# Editing an antibody against limonene-1,2-epoxide hydrolase

An arginine on a helix of limonene-1,2-epoxide hydrolase is the landmark of this site. The starting antibody Fv meets it with salt bridges, an aromatic ring and a hydrogen bond to its backbone. All structures here are predictions, and every change in binding is calculated from them, not measured.

Target: MSANVGRKQAGKEHRGNETAQAVALVREFFEATVATPEGFWNSFHAYFNDGTIWENVGLAQTIGPEEATNFARAFPVQFHHMRIEDLVLSGEGNRIHAERVDHFCRQDGTIILTVRALGVIEIEGGKIARWRDYFDTAGFLAAIGQQAG

Starting design: VH: DVQLQESGPSLVKPSQTLSLTCSVTGDLDSDDKWSWIRKFPGNRLEYMGYVDYDGFARYNPSLKSRISITRDTSKNQYYLDLNSVTTEDTATYYCANLGGDYWGQGTLVTVSA VL: DIVLTQSPATLSVTPGNSVSLSCRASQSVGLLLHWYQQKSHESPRLLIKFTSNLSSGIPSRFSGSGSGTDFTLSINSVETEDFGMYFCQQVPPWPRTFGGGTKLEIK

In silico complex, binder last:
């Protein structure tokens, strides 16, 4: 995917290229979150800007990579790393939908909790500007509330 | 079940370092994060910090340069060091898992000359 | 830091009556709020996780509700073993903070 200095062509080509670039960025982001055990929170500094809003709808919201890292690292469920399954990306322009299955894992790989989520991710200037996740928050809180320490 | 036990001195002089140990026993298959909390005279609770499975620690900004929380995974022990104590650090100190389901009995530490 | 303000500071009740304890946060914490009980000479005991989820072994006479900035712990038909201190704790912003507590005492 190379930069094209003459990209003042027809609007159709510009929007298609913008969509492909946004999808590639979002795929790269989710791949980074699972590349290492620490990837779930360490990737925020690479992919967020200072004003990025990460919303777990009905649960919590953070602004910027420091708040996101703090939230993820002190997350109220005891887990070691993430795995992501069945990632499907779609969208138009700078607004991408990410359907996936997230697994929260212990150090030995045992799955503690599985969440099916639909995310809406908005891209600005090559960074994530907003990430909104929709999932069963009542079920999530009940499940982690039943886990002993 | 998981059991936590705090140990260390009950009396520390001002300007010294307070050092406590949390020993964890029992079924540890679910917890990788351990924390220290203290209760001051007058029932005020303060969350001091925690240490993660990889040794990463996070501290209350009010204690920033004075506090260190570390772990020895081979011993299932977790340590609190609080430097340069004053009489205002007199409190009951607890270790607990990050989720709050398991707490030690607490140890009263008095800081006095 | 998020300030949690608990009210009332002291609540006197006759066993068998029901009570509600308030916790108010200086900014929204969503549903990420816990309730602890602490009796004299004991360690804190986690009662309620995430606003409304009873911790293991906690009697069903305890319940929690609320969201955002306003939270309530309810005890239906208070029993003599329920007297002591009650603290709320918020989880998501660092540092985690506790409320100042409500003392539940016998009338």

Numbering runs sequentially along each chain. Antibody residues are marked heavy or light, and all others belong to the target.

The arginine, R73, is surrounded by heavy K33, D52, D54 and F56. The light chain covers a largely hydrophobic surface that includes L59, F71, P76 and L141. Each design is made from, and compared with, the best so far: the incumbent.

## Light L32I

Predicted affinity falls with light L32I. The original leucine rests against L59, but the variant cannot be placed reliably, so its contacts are unknown. Isoleucine is similarly hydrophobic but branches nearer the backbone, suggesting that shape matters here.

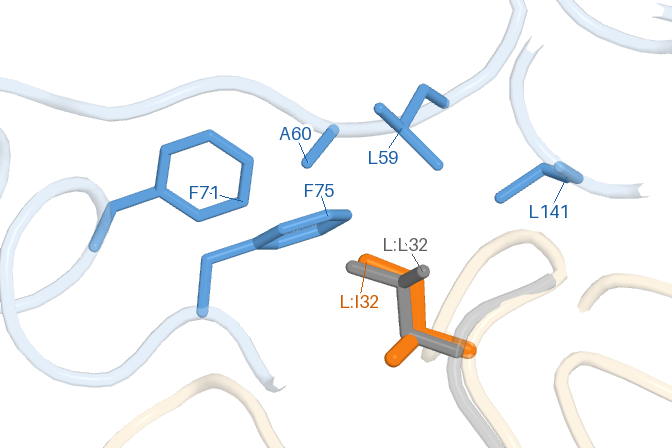
Light L32I, with the old side chain gray, the new one orange, and target residues including L59, F71 and L141 blue. In every panel, a dashed line is a polar contact in that particular model; a bond that most other predictions lack is treated as absent in the text.

## Heavy D54S + F56E

The calculation disfavors heavy D54S + F56E. In the incumbent, the aspartate forms a salt bridge with R73 and the phenylalanine lies against it. No dependable structure emerges for the variant; the new glutamate may not make up for losing both interactions.

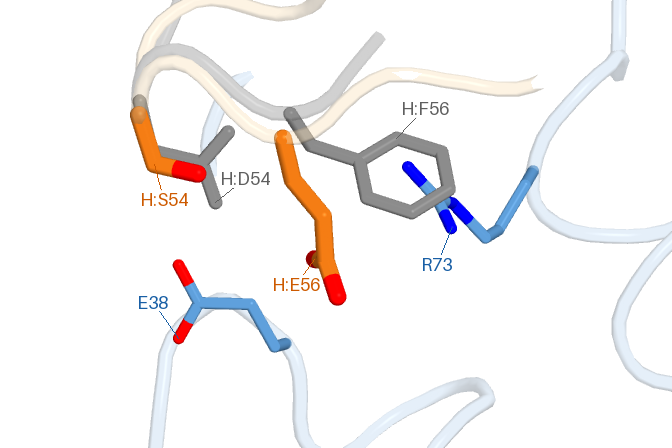
Heavy D54S + F56E beside target E38 and R73.

## Heavy Y53S + light L32Y

Heavy Y53S + light L32Y is expected to hurt badly. Heavy Y53 contacts W41 and H80 and hydrogen-bonds to the H80 backbone. Serine probably cannot reach as far, while tyrosine at light 32 may crowd L59. The new pose is uncertain, and neither edit can be blamed alone.

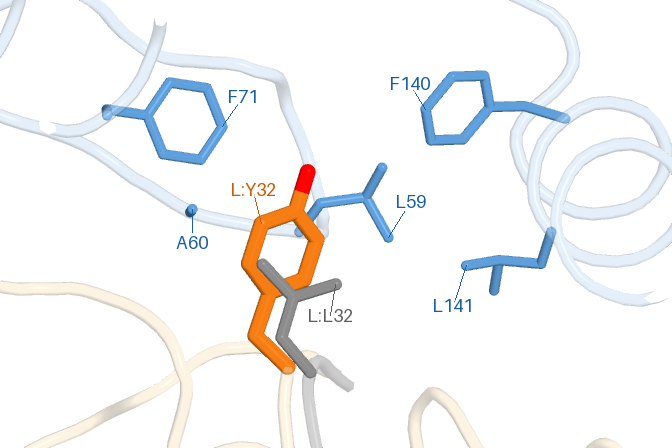
Light L32Y near target L59, F71, F140 and L141.

## Heavy Y53K

Heavy Y53K lowers predicted affinity. The lysine's contacts are unresolved, but this edit stands alone, suggesting that a flexible, charged chain is a poor substitute for the ring against W41 and H80.

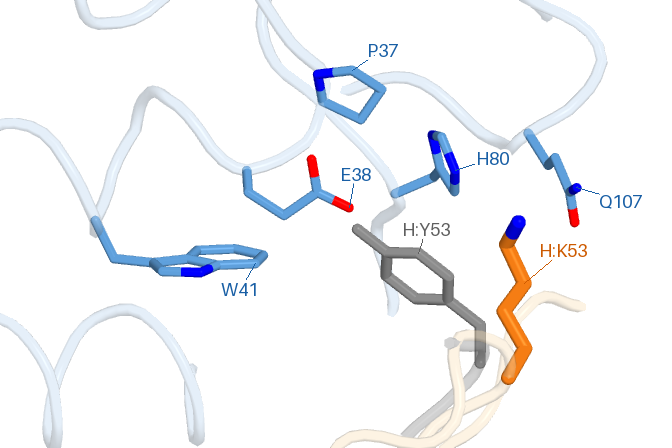
Heavy Y53K laid onto the earlier design's pose, near target E38, W41 and H80.

## Light L31G + L32F + F50W

Predicted affinity falls steeply with light L31G + L32F + F50W. The leucines contact L141 and L59 respectively, and the phenylalanine spans P76, L141, I144 and G145. Removing one side chain while enlarging the others could spoil this hydrophobic fit, though there is no trustworthy pose to confirm it.

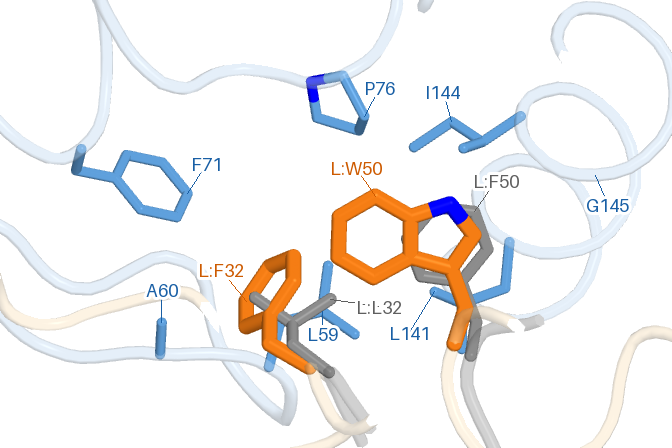
Light L32F + F50W among target L59, P76, L141 and I144.

## Heavy D31Y + Y102R

Heavy D31Y + Y102R leaves predicted affinity about level, so the incumbent stays. The new tyrosine reaches A148 as well as G149, whereas the arginine gives up the old tyrosine's contacts with both. Heavy K33 and Y53 also lose hydrogen bonds to the target backbone. Gains and losses may cancel.

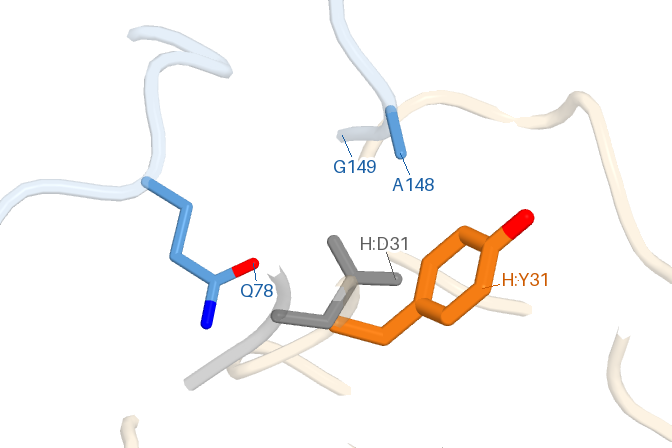
Heavy D31Y with target Q78, A148 and G149.

## Heavy Y50T + Y53R + light L31V

Heavy Y50T + Y53R + light L31V is strongly disfavored by the calculation. It removes the rings lying against A74, W41 and H80 and shortens the side chain at L141. Lost packing is a plausible cause, but the complex is too uncertain to inspect.

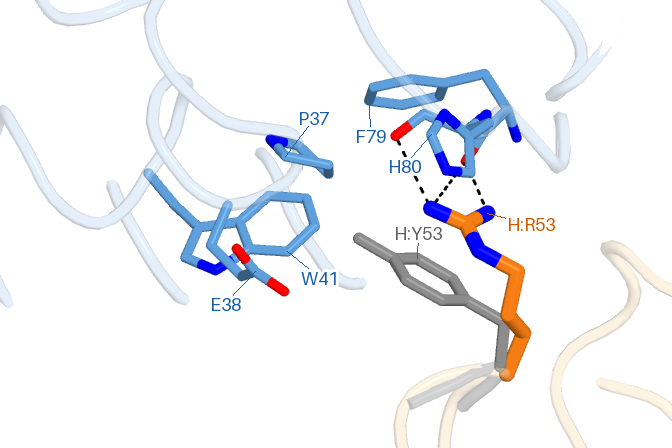
Heavy Y53R near target W41, F79 and H80.

## Heavy F56Y + N97H

Predicted affinity rises with heavy F56Y + N97H, and this design becomes the incumbent. Tyrosine keeps a ring against R73. Histidine preserves the asparagine's hydrogen bond to the G149 backbone and also reaches Q78.

Elsewhere, heavy D31 gains a hydrogen bond to the Q107 backbone and light N53 meets G145, while heavy Y53 loses its bond to H80. Broader contact may explain the gain, which belongs to the pair of edits.

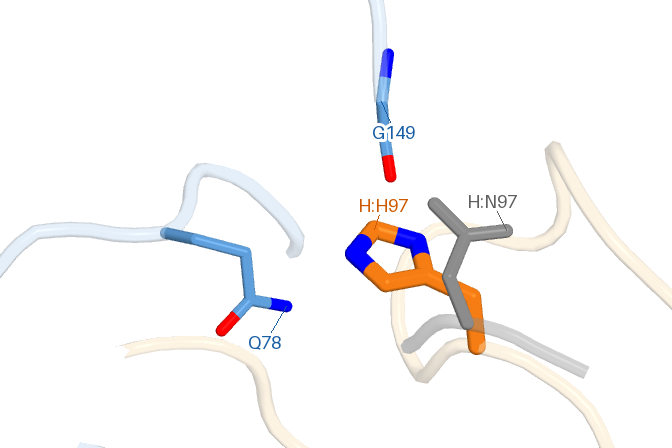
Heavy N97H with target Q78 and G149.

## Light G30Y

Light G30Y is expected to help and is carried forward. Glycine only grazes L59, whereas tyrosine lies across G58, L59 and A60. The ring probably buries loop surface that was left uncovered, and it sacrifices no existing side chain to do so.

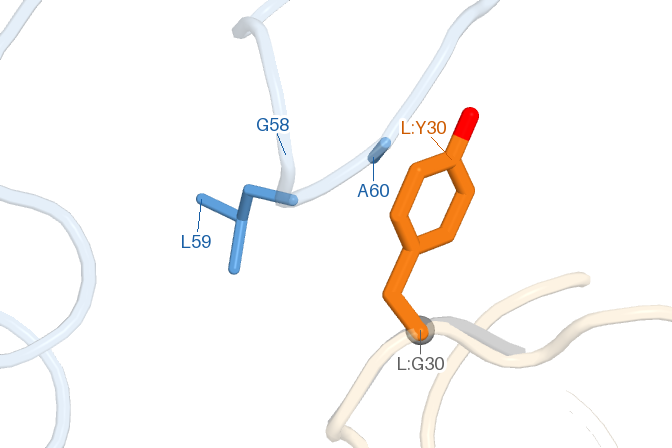
Light G30Y beside target G58, L59 and A60.

## Heavy D32M + D101N

The calculation is indifferent to heavy D32M + D101N, and neither edit is kept. Heavy 32 only skims Q78 either way. Asparagine at heavy 101 retains A148 but loses the aspartate's contact and backbone hydrogen bond with G149. Heavy H97 also loses its G149 bond, and heavy Y50 replaces heavy R58 in bonding to N70. The bonds to G149 thus appear dispensable.

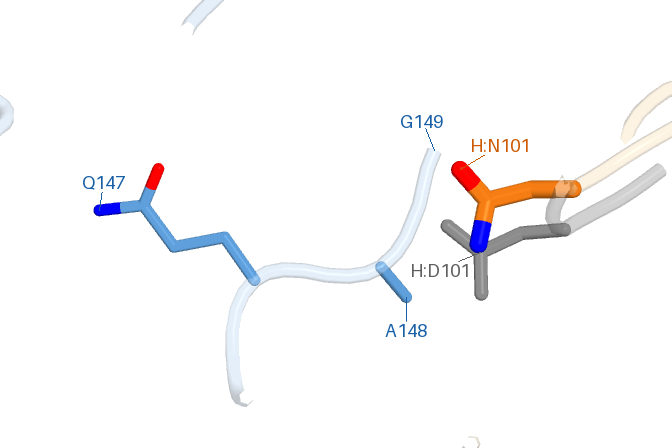
Heavy D101N near target Q147, A148 and G149.

## Heavy D32T + R58L + light N53Q

The calculation favors heavy D32T + R58L + light N53Q, making it the incumbent. Threonine remains at the fringe of Q78, and leucine contacts N70 without the arginine's hydrogen bond. Glutamine trades the asparagine's G145 contact for a hydrogen bond to the L141 backbone, perhaps thanks to its longer reach.

Heavy Y50 now meets R73 and heavy Y53 regains its H80 bond, while heavy D31 loses some contact with Q107. The edits' contributions cannot be separated.

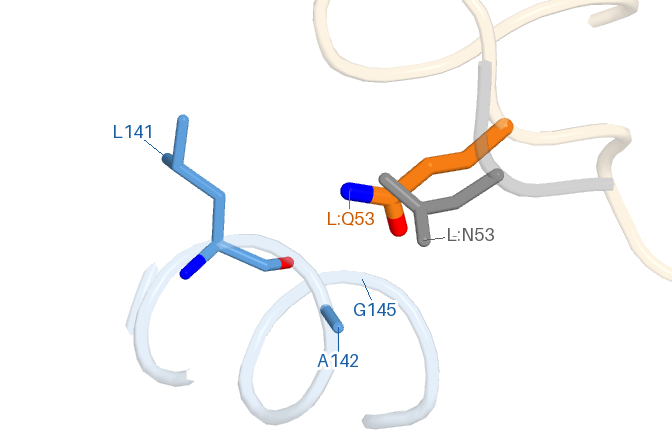
Light N53Q with target L141, A142 and G145.

## Heavy D29F

Predicted affinity holds steady with heavy D29F, so the aspartate stays. Its salt bridge to R106 gives way to a ring resting against that residue. Arginine can partner either acids or aromatics, and here the two seem about equivalent.

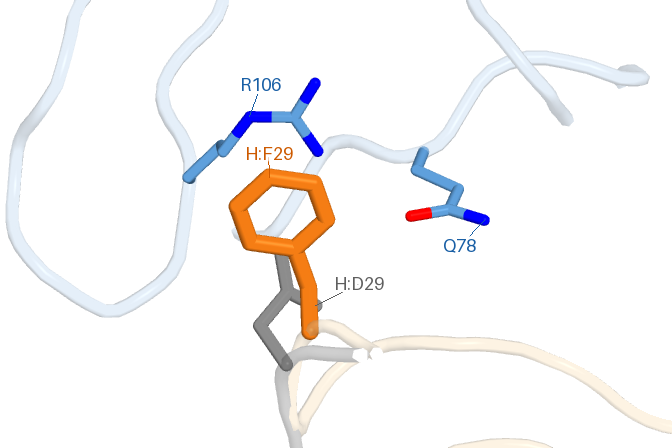
Heavy D29F beside target Q78 and R106.

## Light Y30D + K49F

With light Y30D + K49F, predicted affinity falls sharply. Aspartate keeps L59 and A60 but loses G58. Phenylalanine touches P76, I144, G145 and A148, yet cannot donate the lysine's hydrogen bonds to the G145 and Q147 backbone.

The pose shifts, and the heavy chain loses backbone bonds to Q107 and H80 and a contact with A74. Added hydrophobic contact apparently fails to repay these losses, though either edit could be responsible.

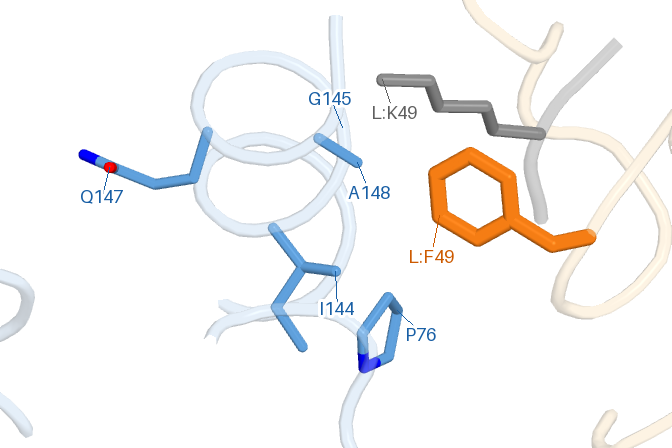
Light K49F among target P76, I144, G145, Q147 and A148.

## Light R96W

Light R96W is expected neither to help nor to hurt, and is set aside. Arginine's hydrogen bond to the A74 backbone is replaced by ring contact with A74 and P76, seemingly an even exchange.

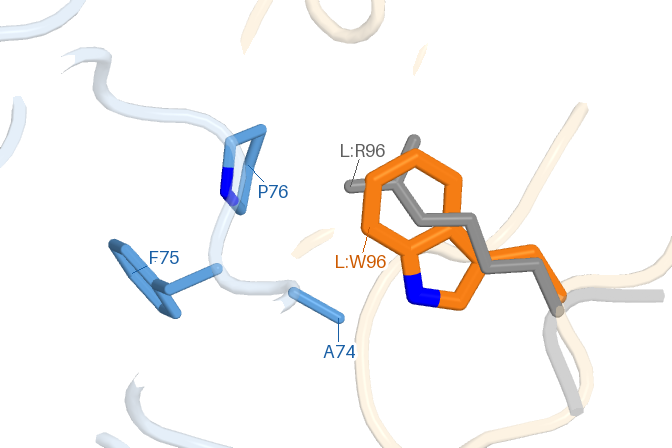
Light R96W beside target A74, F75 and P76.

## Heavy Y53K in a new background

On the current incumbent, heavy Y53K is strongly disfavored by the calculation. The tyrosine here hydrogen-bonds to W41 and the H80 backbone and leans against H80; lysine merely brushes H80. The heavy D54 salt bridge to R73 also disappears, as do hydrogen bonds from heavy D31 to Q107 and heavy Y56 to N70. This suggests that the tyrosine helps hold its neighbors in place.

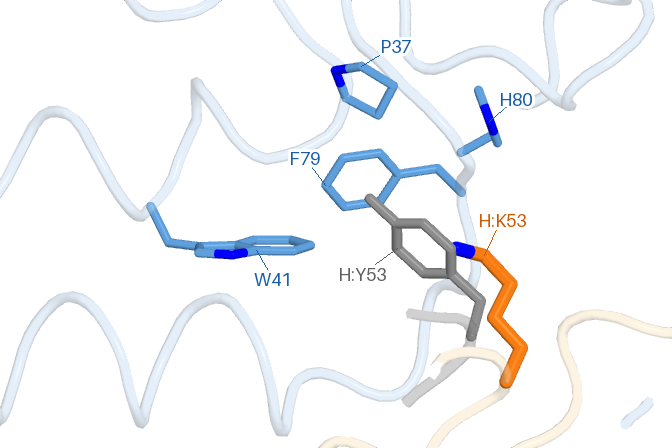
Heavy Y53K with target P37, W41, F79 and H80.

## Heavy D101V + light R96W

Predicted affinity is essentially unchanged by heavy D101V + light R96W, and the incumbent stands. Valine loses the aspartate's A148 contact, and tryptophan touches A74 without the arginine's hydrogen bond. Heavy Y50 leaves R73, and hydrogen bonds to H80 and Q78 lapse. The contacts do not explain why these losses cost so little.

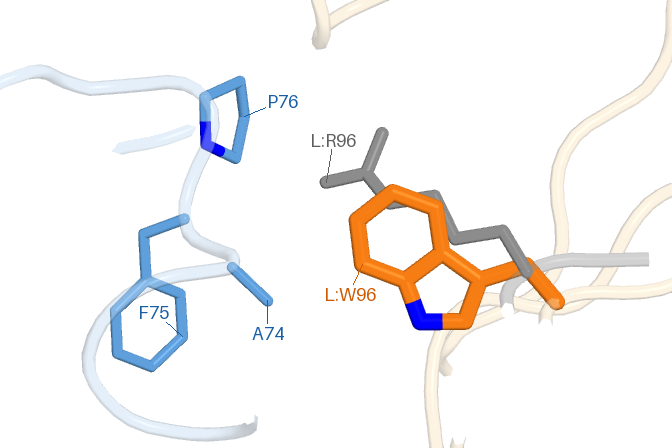
Light R96W, from the paired design, near target A74, F75 and P76.

## The best design

The best design carries heavy D32T + F56Y + R58L + N97H and light G30Y + N53Q. Its predicted affinity is far above that of the start, and its interface is modelled with confidence.

Final design: VH: DVQLQESGPSLVKPSQTLSLTCSVTGDLDSDTKWSWIRKFPGNRLEYMGYVDYDGYALYNPSLKSRISITRDTSKNQYYLDLNSVTTEDTATYYCAHLGGDYWGQGTLVTVSA VL: DIVLTQSPATLSVTPGNSVSLSCRASQSVYLLLHWYQQKSHESPRLLIKFTSQLSSGIPSRFSGSGSGTDFTLSINSVETEDFGMYFCQQVPPWPRTFGGGTKLEIK

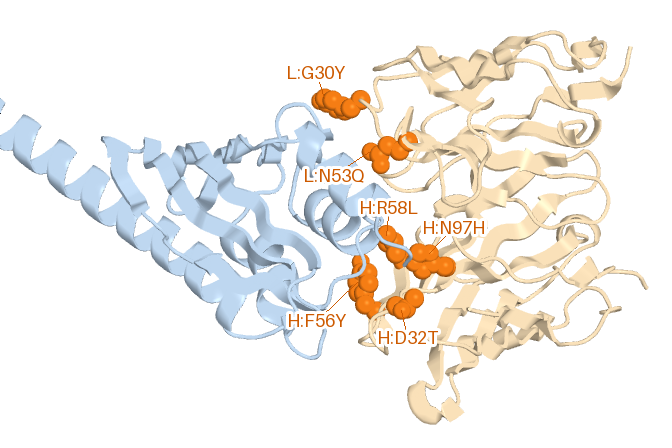
The final complex, with the target pale blue, the antibody pale orange and side chains that differ from the start as orange spheres.

## What this target wants

Around R73, the predictions favor acids at heavy 52 and 54 with aromatic rings at heavy 50 and 56. Tyrosine at heavy 53 offers W41 and H80 both packing and hydrogen bonds. Heavy T32, Y56, L58 and H97 and light Q53 are supported only in combination.

On the light chain, the predictions favor tyrosine at 30 over the G58–A60 loop and leucine at 32 against L59. Designs with several edits also argue for keeping light L31 and F50 on the hydrophobic patch around L141, and light K49 as a donor to the target backbone.

Heavy 29, heavy 101 and light 96 tolerate the replacements tried, without computed gain. The edits to avoid are those that remove the heavy Y53 ring, strip R73 of its partners, or reshape light-chain hydrophobic side chains that already fit.